Mutational analysis of a minibinder against a DUF3788 family protein

The target was a DUF3788 family protein from the Terrabacteria group.

Target sequence: MSKTQEQLLRNPDIAPTAEVIAQALGEANNAYIKFIDELARLDIRVEWHYYSDVKSWLARGIYAWIGPRGGKKEKTVFWMSVWNGSFKVTFYFPDSARADALNLPLDDETKEMIASARKMAKIKIFPLTFDLRLEDQLEAVILLAGLRKGIK

Starting binder sequence: QDDFDNYNMFLKLIAGFTVMYAVNKKTGKVDGAYIMFPQSKEEIIEAAKKASPEIKKALLEQFQ

Here is the predicted structure of the unmutated complex.
């Protein structure tokens, strides 16, 4: 039941420190901390920025590497926001990756979400959004982050 | 290489929702839009009613 859930972290003067995030998430903070730890094992860092166009702090999961020309490269693995009592993670996958995502060892509910996700009309991408509050929800999201990290 | 290379991606607040939309670099038109952190279909439809015509079309097409 999250129809009326409120997005938090909307004050540009209050950066999302660990303490600020813990207060917003409450019981979901344990899942958040574990998520950050698991992402670090994938070399995915979480960067928070204030986006004035949407009046909120949002995070990107970022994977960075050195390109063939020696320059620094990075890609956005996912977007994340903090809500009262949960955090949400959205992936944008190219439609060509749908089959690979379905081949991950995911439960049936998550596979149904992937199979039924609609693409943008002219852009061949599909989004997947997860509403996270419990540690046992993280396995699917971490598997998908690993897949998204490896997409060119 | 992928479809993202042909697009500039923007964020906009519409009726309290964070919308990400893609503008085609060659045509200048909005070819796609998503509510980044959706809550319910009803709320997405309500945000679409307040969007500009081009963004409204892109938002509603994701449900068709």
């Amino acid at each position: 039941m999250s129809k009326t859930q409120e997005q938090l972290l909307r004050n540009p003067d209050i950066a999302p420190t660990a303490e600020v995030i813990a207060q917003a998430l409450g019981e979901a903070n344990n899942a958040y901390i574990k998520f950050i730890d698991e992402l670090a094992r994938l070399d995915i860092r979480v960067e928070w920025h204030y986006y004035s166009d949407v009046k909120s702090w949002l995070a990107r999961g970022i994977y960075a590497w050195i390109g063939p020309r020696g320059g620094k490269k990075e890609k956005t693995v996912f977007w994340m926001s903090v809500w009262n009592g949960s955090f949400k993670v959205t992936f944008y996958f190219p439609d060509s990756a749908r089959a690979d995502a379905l081949n991950l060892p995911l439960d049936d509910e998550t596979k149904e979400m992937i199979a039924s996700a609609r693409k943008m009309a002219k852009i061949k991408i599909f989004p997947l959004t997860f509403d996270l509050r419990l540690e046992d929800q993280l396995e699917a999201v971490i598997l998908l982050a690993g897949l998204r990290k490896g997409i060119k | 290489q992928d479809d993202f290379d042909n697009y500039n991606m923007f964020l906009k607040l519409i009726a309290g929702f964070t919308v990400m939309y893609a503008v085609n670099k060659k045509t200048g038109k909005v070819d796609g839009a998503y509510i980044m952190f959706p809550q319910s279909k009803e709320e997405i439809i309500e945000a679409a009613k307040k969007a500009s015509p081009e963004i409204k079309k892109a938002l509603l097409e994701q449900f068709q």

All structures and binding outcomes described here were computed, and none was measured.

1. Applied to the starting binder, F4→L + A58→Y was predicted to benefit binding. In the binder's N-terminal loop, F4 had rested against target Y92 and I125, whereas the smaller leucine kept only I125. Y58, in helix 2, just grazed target K122. Elsewhere, binder D31 gained a salt bridge with target K122, and binder E61 a backbone hydrogen bond to target R118. Neither mutation could be credited alone, and both were carried forward.

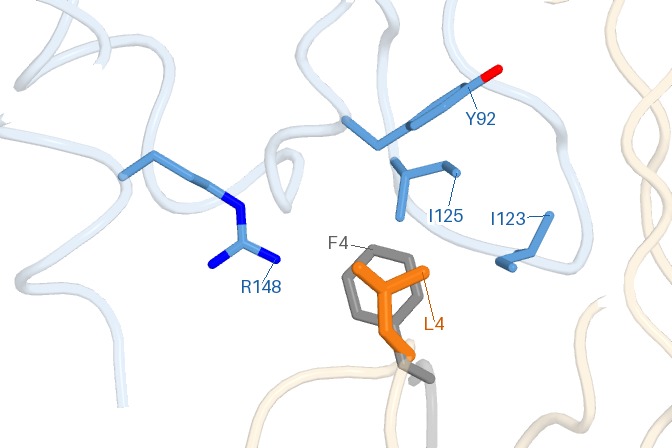
F4→L beside target Y92, I123, I125 and R148, with the old side chain gray, the new one orange and target residues blue. The close-ups each come from a single predicted structure, whose polar contacts are dashed; only those that persist from model to model count as bonds in the text.

2. Predicted binding under L11→E + K12→E was severely impaired relative to the best design so far. In strand 1, L11 had packed against target Y51 and V54, while K12 lay near target D53. The variant could not be placed reliably on the target. Plausibly, one glutamate brought charge into a hydrophobic patch and the other repelled the aspartate.

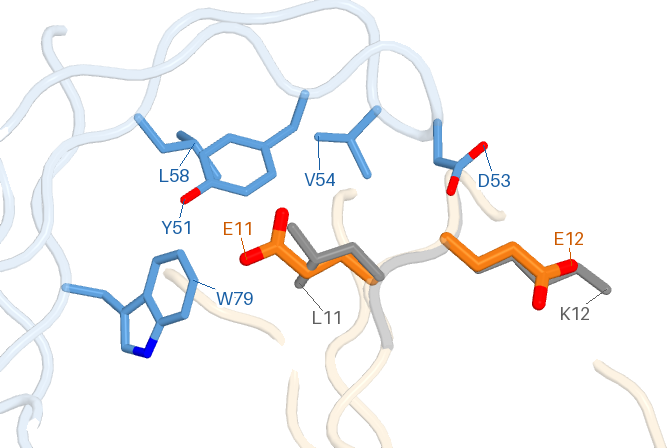
L11→E + K12→E, laid onto the earlier design's pose, near target Y51, D53 and V54.

3. The L4→Q variant was modelled to engage the target about as strongly as the best design so far. Glutamine kept this loop position's contact with target I125, suggesting that a strictly hydrophobic side chain was unnecessary. Binder E61 lost its hydrogen bond to target R118 at no evident cost. Leucine was retained.

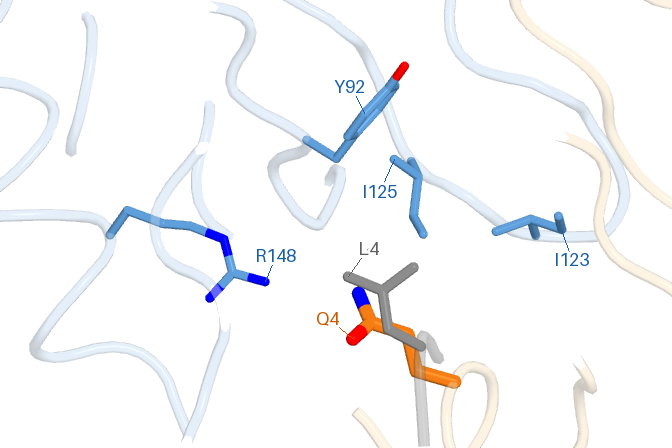
L4→Q with target Y92, I123, I125 and R148.

4. Modelling L4→A + G32→A suggested essentially unchanged binding, and the pair was not adopted. A4 no longer reached target I125, while the methyl group added in strand 3 settled against target I123, which glycine had scarcely met. The loss and gain may have cancelled, or both may have mattered little.

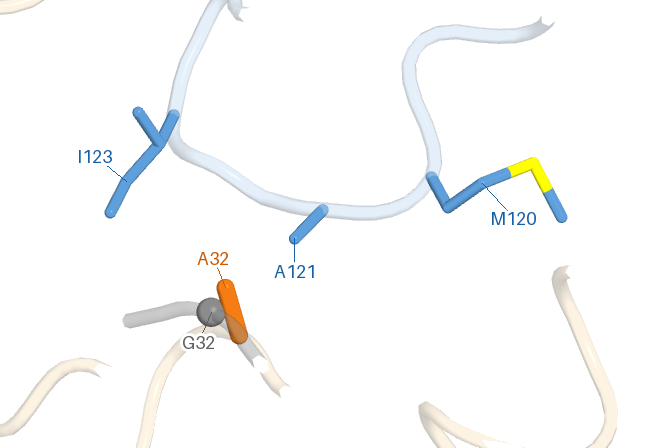
G32→A with target M120, A121 and I123.

5. Relative to the best design so far, Y34→M + Q64→N was predicted to disfavor complex formation strongly. Y34, in strand 3, had lain against target Y92, M120 and P127 and hydrogen-bonded to the backbone of target I125. The backbone of the binder's terminal Q64 had bonded to target R118. No dependable bound structure emerged. Methionine lacks both ring and hydroxyl, a possible cause, but its effect was not separated from that of N64.

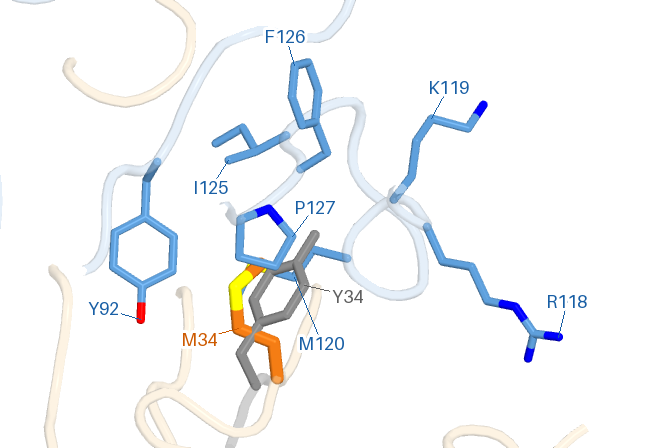
Y34→M with target Y92, M120, I125 and P127.

6. Applied to the best design so far, K12→L + Y34→D was predicted to be roughly neutral and was not kept. L12, like the lysine, only brushed target D53 and V54. D34 still contacted target Y92, M120 and P127, and hydrogen-bonded to Y92 instead of the I125 backbone. An aromatic ring thus appeared dispensable, although new backbone hydrogen bonds from binder G16 and D31 may have compensated.

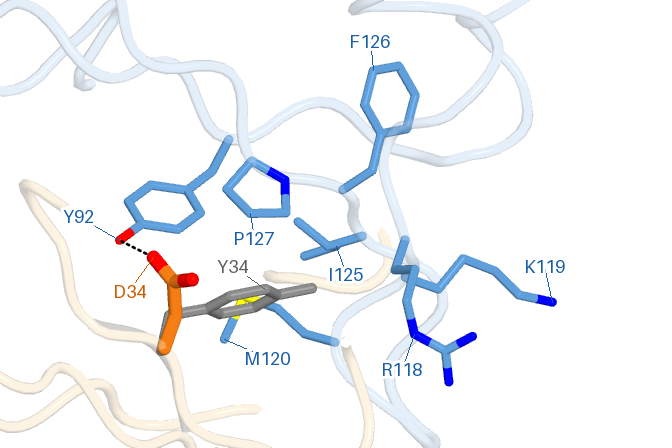
Y34→D with target Y92, M120, I125 and P127.

7. Computed binding under T18→Y was greatly impaired. The threonine, in strand 2, had sat against target V54, and the variant yielded no trustworthy pose. Because this mutation stood alone, the loss could be assigned to it. A likely reading was that a space suited to a small, branched side chain could not hold a tyrosine ring.

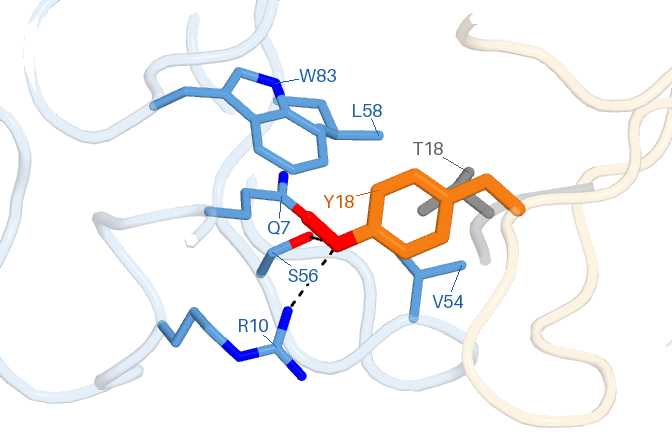
T18→Y with target V54, S56, L58 and W83.

8. The Y34→H + E61→I variant was predicted to engage the target about as well as the best design so far, which remained in place. Histidine preserved the packing against target Y92, M120 and P127 and hydrogen-bonded to Y92, much as aspartate had. In helix 2, position 61 exchanged a backbone hydrogen bond to target R118 for a nonpolar contact with target A121.

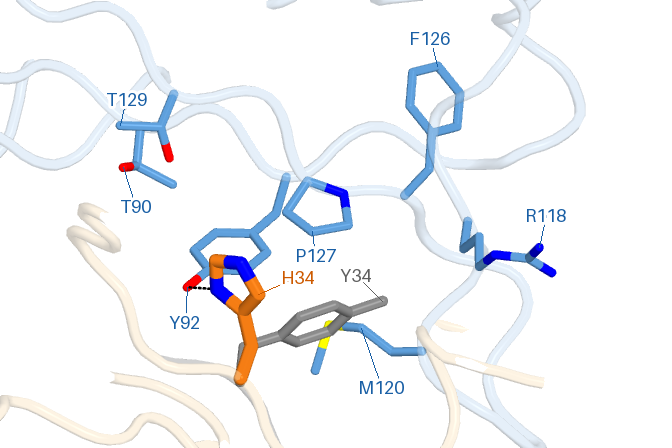
Y34→H with target Y92, M120, P127 and T129.

9. Modelling D2→I suggested little change in binding, and the mutation was left out. The loop aspartate had made only glancing contact with target P94, I151 and K152. Isoleucine instead met the ring of target Y92, but binder L4 came away from target I125, so one hydrophobic contact seemed to replace another.

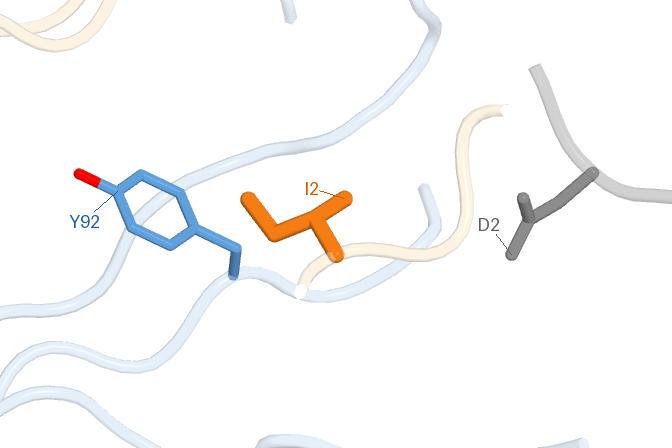
D2→I beside target Y92, with the old binder laid onto the new pose.

10. Relative to the best design so far, D3→E was predicted to favor complex formation, and it was carried forward. Aspartate had hardly reached target I123 and K124, whereas the longer glutamate leaned on target P94. Binder D2 gained a salt bridge with target K75 and contact with I151, and binder L4 met target Y92. Since the charge was unchanged, the benefit probably came from a repositioned N-terminal loop, outweighing losses that included the salt bridge between binder D31 and target K122.

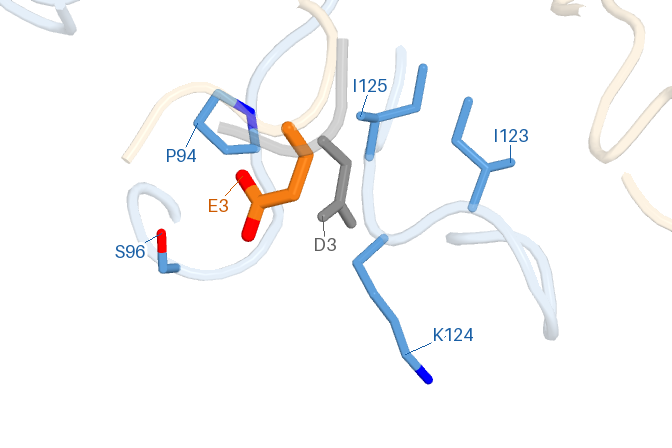
D3→E with target P94, S96, I123, K124 and I125.

11. Applied to this updated binder, K12→R + Q39→H was predicted to be highly detrimental. R12 stayed as peripheral as the lysine. Q39, in the loop after strand 3, had packed against target W83, but histidine gave this up and only skirted target Q5, K88 and D131. Binder D2 also lost target K75, and binder Y34 lost target P127. The local contacts pointed toward position 39, without isolating it.

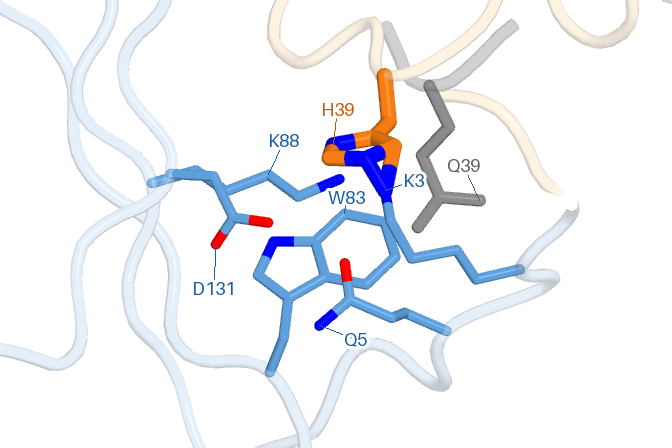
Q39→H with target Q5, W83, K88 and D131.

12. Predicted binding under P38→K + Y58→F was impaired. The loop proline had rested on target T129, which the flexible lysine scarcely touched. Without its hydroxyl, residue 58 no longer held against target M120, and nearby binder E61 lost contact with target M120 and A121. Either the loop or helix 2 could have accounted for the decline.

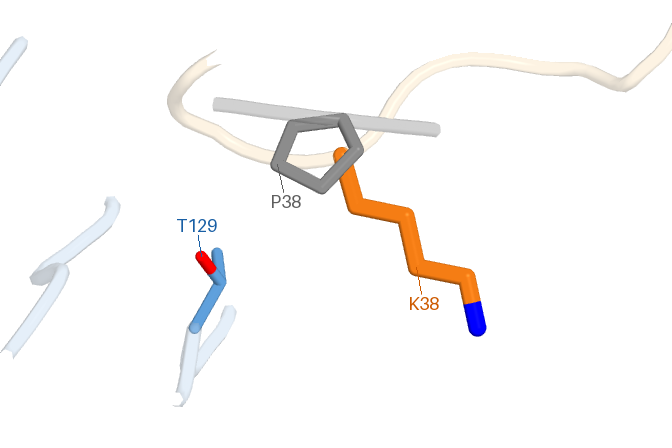
P38→K beside target T129.

13. The Y7→W + P38→E variant was modelled to engage the target less strongly than the best design so far. W7, in strand 1, still met target I123, and E38 still met target T129, so the direct contacts did not explain the result. Binder D2, however, lost its salt bridges with target K75 and R148 and its contact with I151, hinting at an indirect cost.

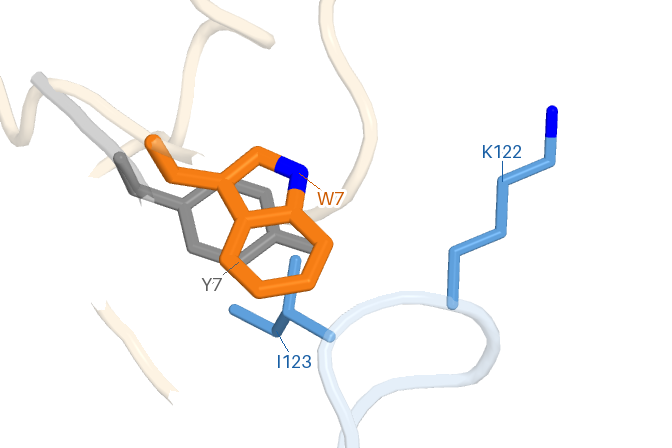
Y7→W with target K122 and I123.

14. Modelling D5→L + L11→M suggested poorer binding. Methionine covered the same target residues as leucine, namely Y51, V54 and W79. D5 had lain loosely near target K152, while L5 found no stable partner, and binder D2 again lost target K75, R148 and I151. Removing an acidic residue may have loosened the loop from this basic surface, though methionine could not be excluded as the cause.

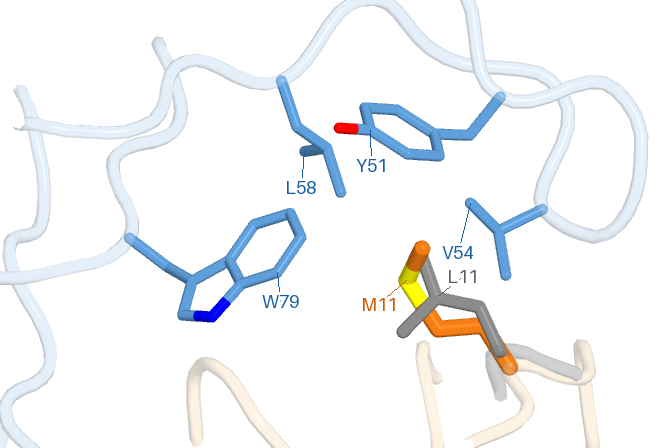
L11→M with target Y51, V54, L58 and W79.

15. Relative to the best design so far, E3→D + Y34→Q was predicted to disfavor complex formation. Q34 hydrogen-bonded to target Y92 and kept most of the tyrosine's packing, resembling the tolerated aspartate and histidine. D3 relinquished target P94, and binder D2 lost both salt bridges. The reversion was the likelier cause, since design 10 had isolated the advantage of glutamate.

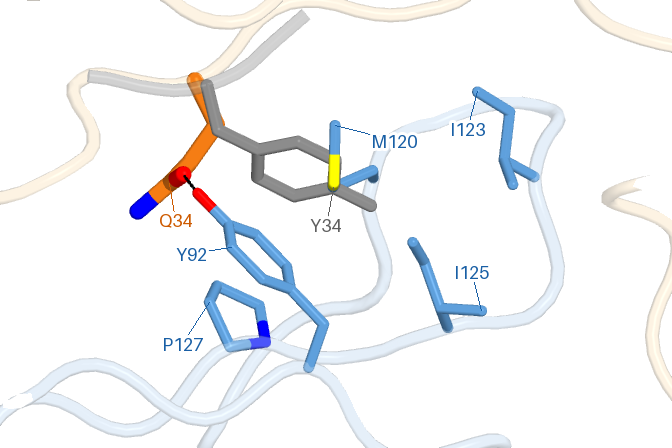
Y34→Q with target Y92, M120, I125 and P127.

16. Applied to the best design so far, Q62→L was predicted to be detrimental to binding. This helix 2 glutamine had only marginal contact with target R118 and M120, and leucine remained marginal at R118, which explained little. Binder E61 did lose its hydrogen bond to the backbone of target A121, perhaps through a small shift of the helix.

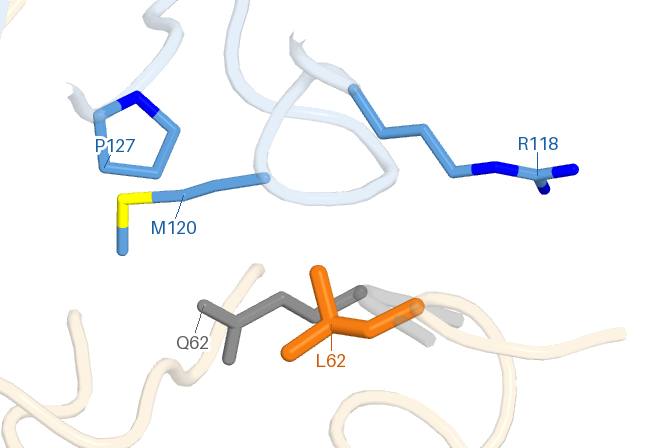
Q62→L with target R118, M120 and P127.

17. Computed binding under L11→P + M36→A was improved, and both mutations were carried forward. Proline kept target Y51 and V54 and contacted L58 in place of W79. The loop alanine also left target W79 but preserved the backbone hydrogen bond to target T90. Binder M20 now packed against W79, while binder M9 and Y7 gained target Y92 and I125, respectively. The more compact residues may have let the sheet seat more closely, although their separate contributions were unknown.

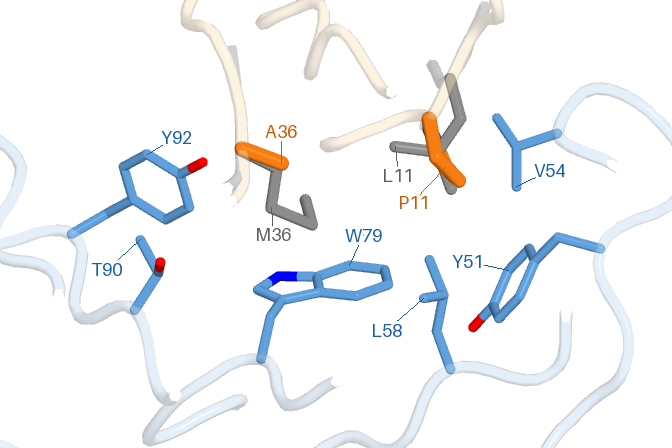
L11→P + M36→A with target Y51, V54, L58, W79 and T90.

18. The F37→W variant was predicted to engage the target less strongly than the best design so far. The loop phenylalanine had occupied a site formed by target W79, M80, S81, W83, K88 and T90. Tryptophan reached target L58 but left T90, and binder Q39 lost its packing against target Q5. Despite new hydrogen bonds to target T129, the larger ring appeared to disturb the loop's fit.

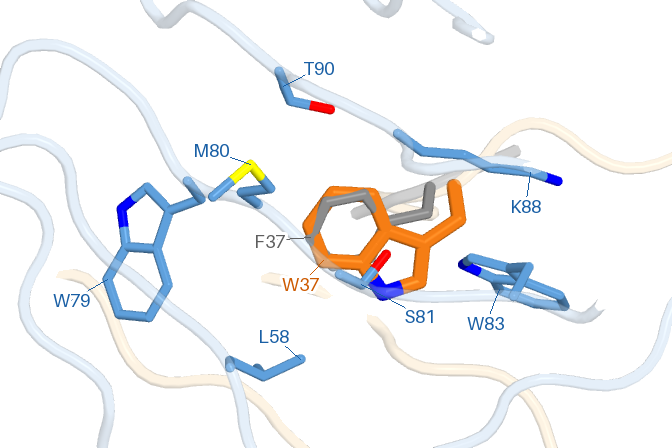
F37→W with target L58, W79, W83, K88 and T90.

The best design overall was design 17, which carried D3→E + F4→L + L11→P + M36→A + A58→Y. It was predicted to bind far better than the starting binder, and its interface was modelled with confidence.

Final binder sequence: QDELDNYNMFPKLIAGFTVMYAVNKKTGKVDGAYIAFPQSKEEIIEAAKKASPEIKKYLLEQFQ

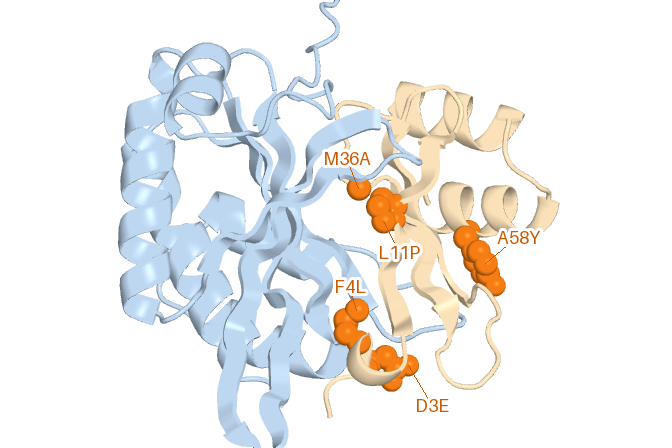
The whole final complex, with the target pale blue, the binder pale orange and side chains that differ from the start as orange spheres.

Taken together, the predictions favored closely fitted side chains on the target's hydrophobic surface. Binder position 37 preferred phenylalanine to tryptophan beside target W79 and W83, and position 18 strongly preferred threonine to tyrosine beside target V54. The compact pair P11 and A36 was favored, with binder M20 covering target W79 and Y92. Binder position 34 appeared to need packing together with a hydrogen bond, which tyrosine, histidine and aspartate all supplied, while position 4 was permissive.

At the edges, the predictions favored an acidic N-terminal loop, with glutamate at binder position 3 and D2 paired with target K75 and R148. They also favored keeping binder P38 against target T129, Q39 against target W83, Y58 against target M120, and glutamine at position 62. The clearest changes to avoid were the bulkier rings at binder positions 18 and 37 and leucine at 62. On the weaker evidence of paired mutations, the predictions also argued against glutamates at 11 and 12, methionine at 34, charge at 38 and histidine at 39.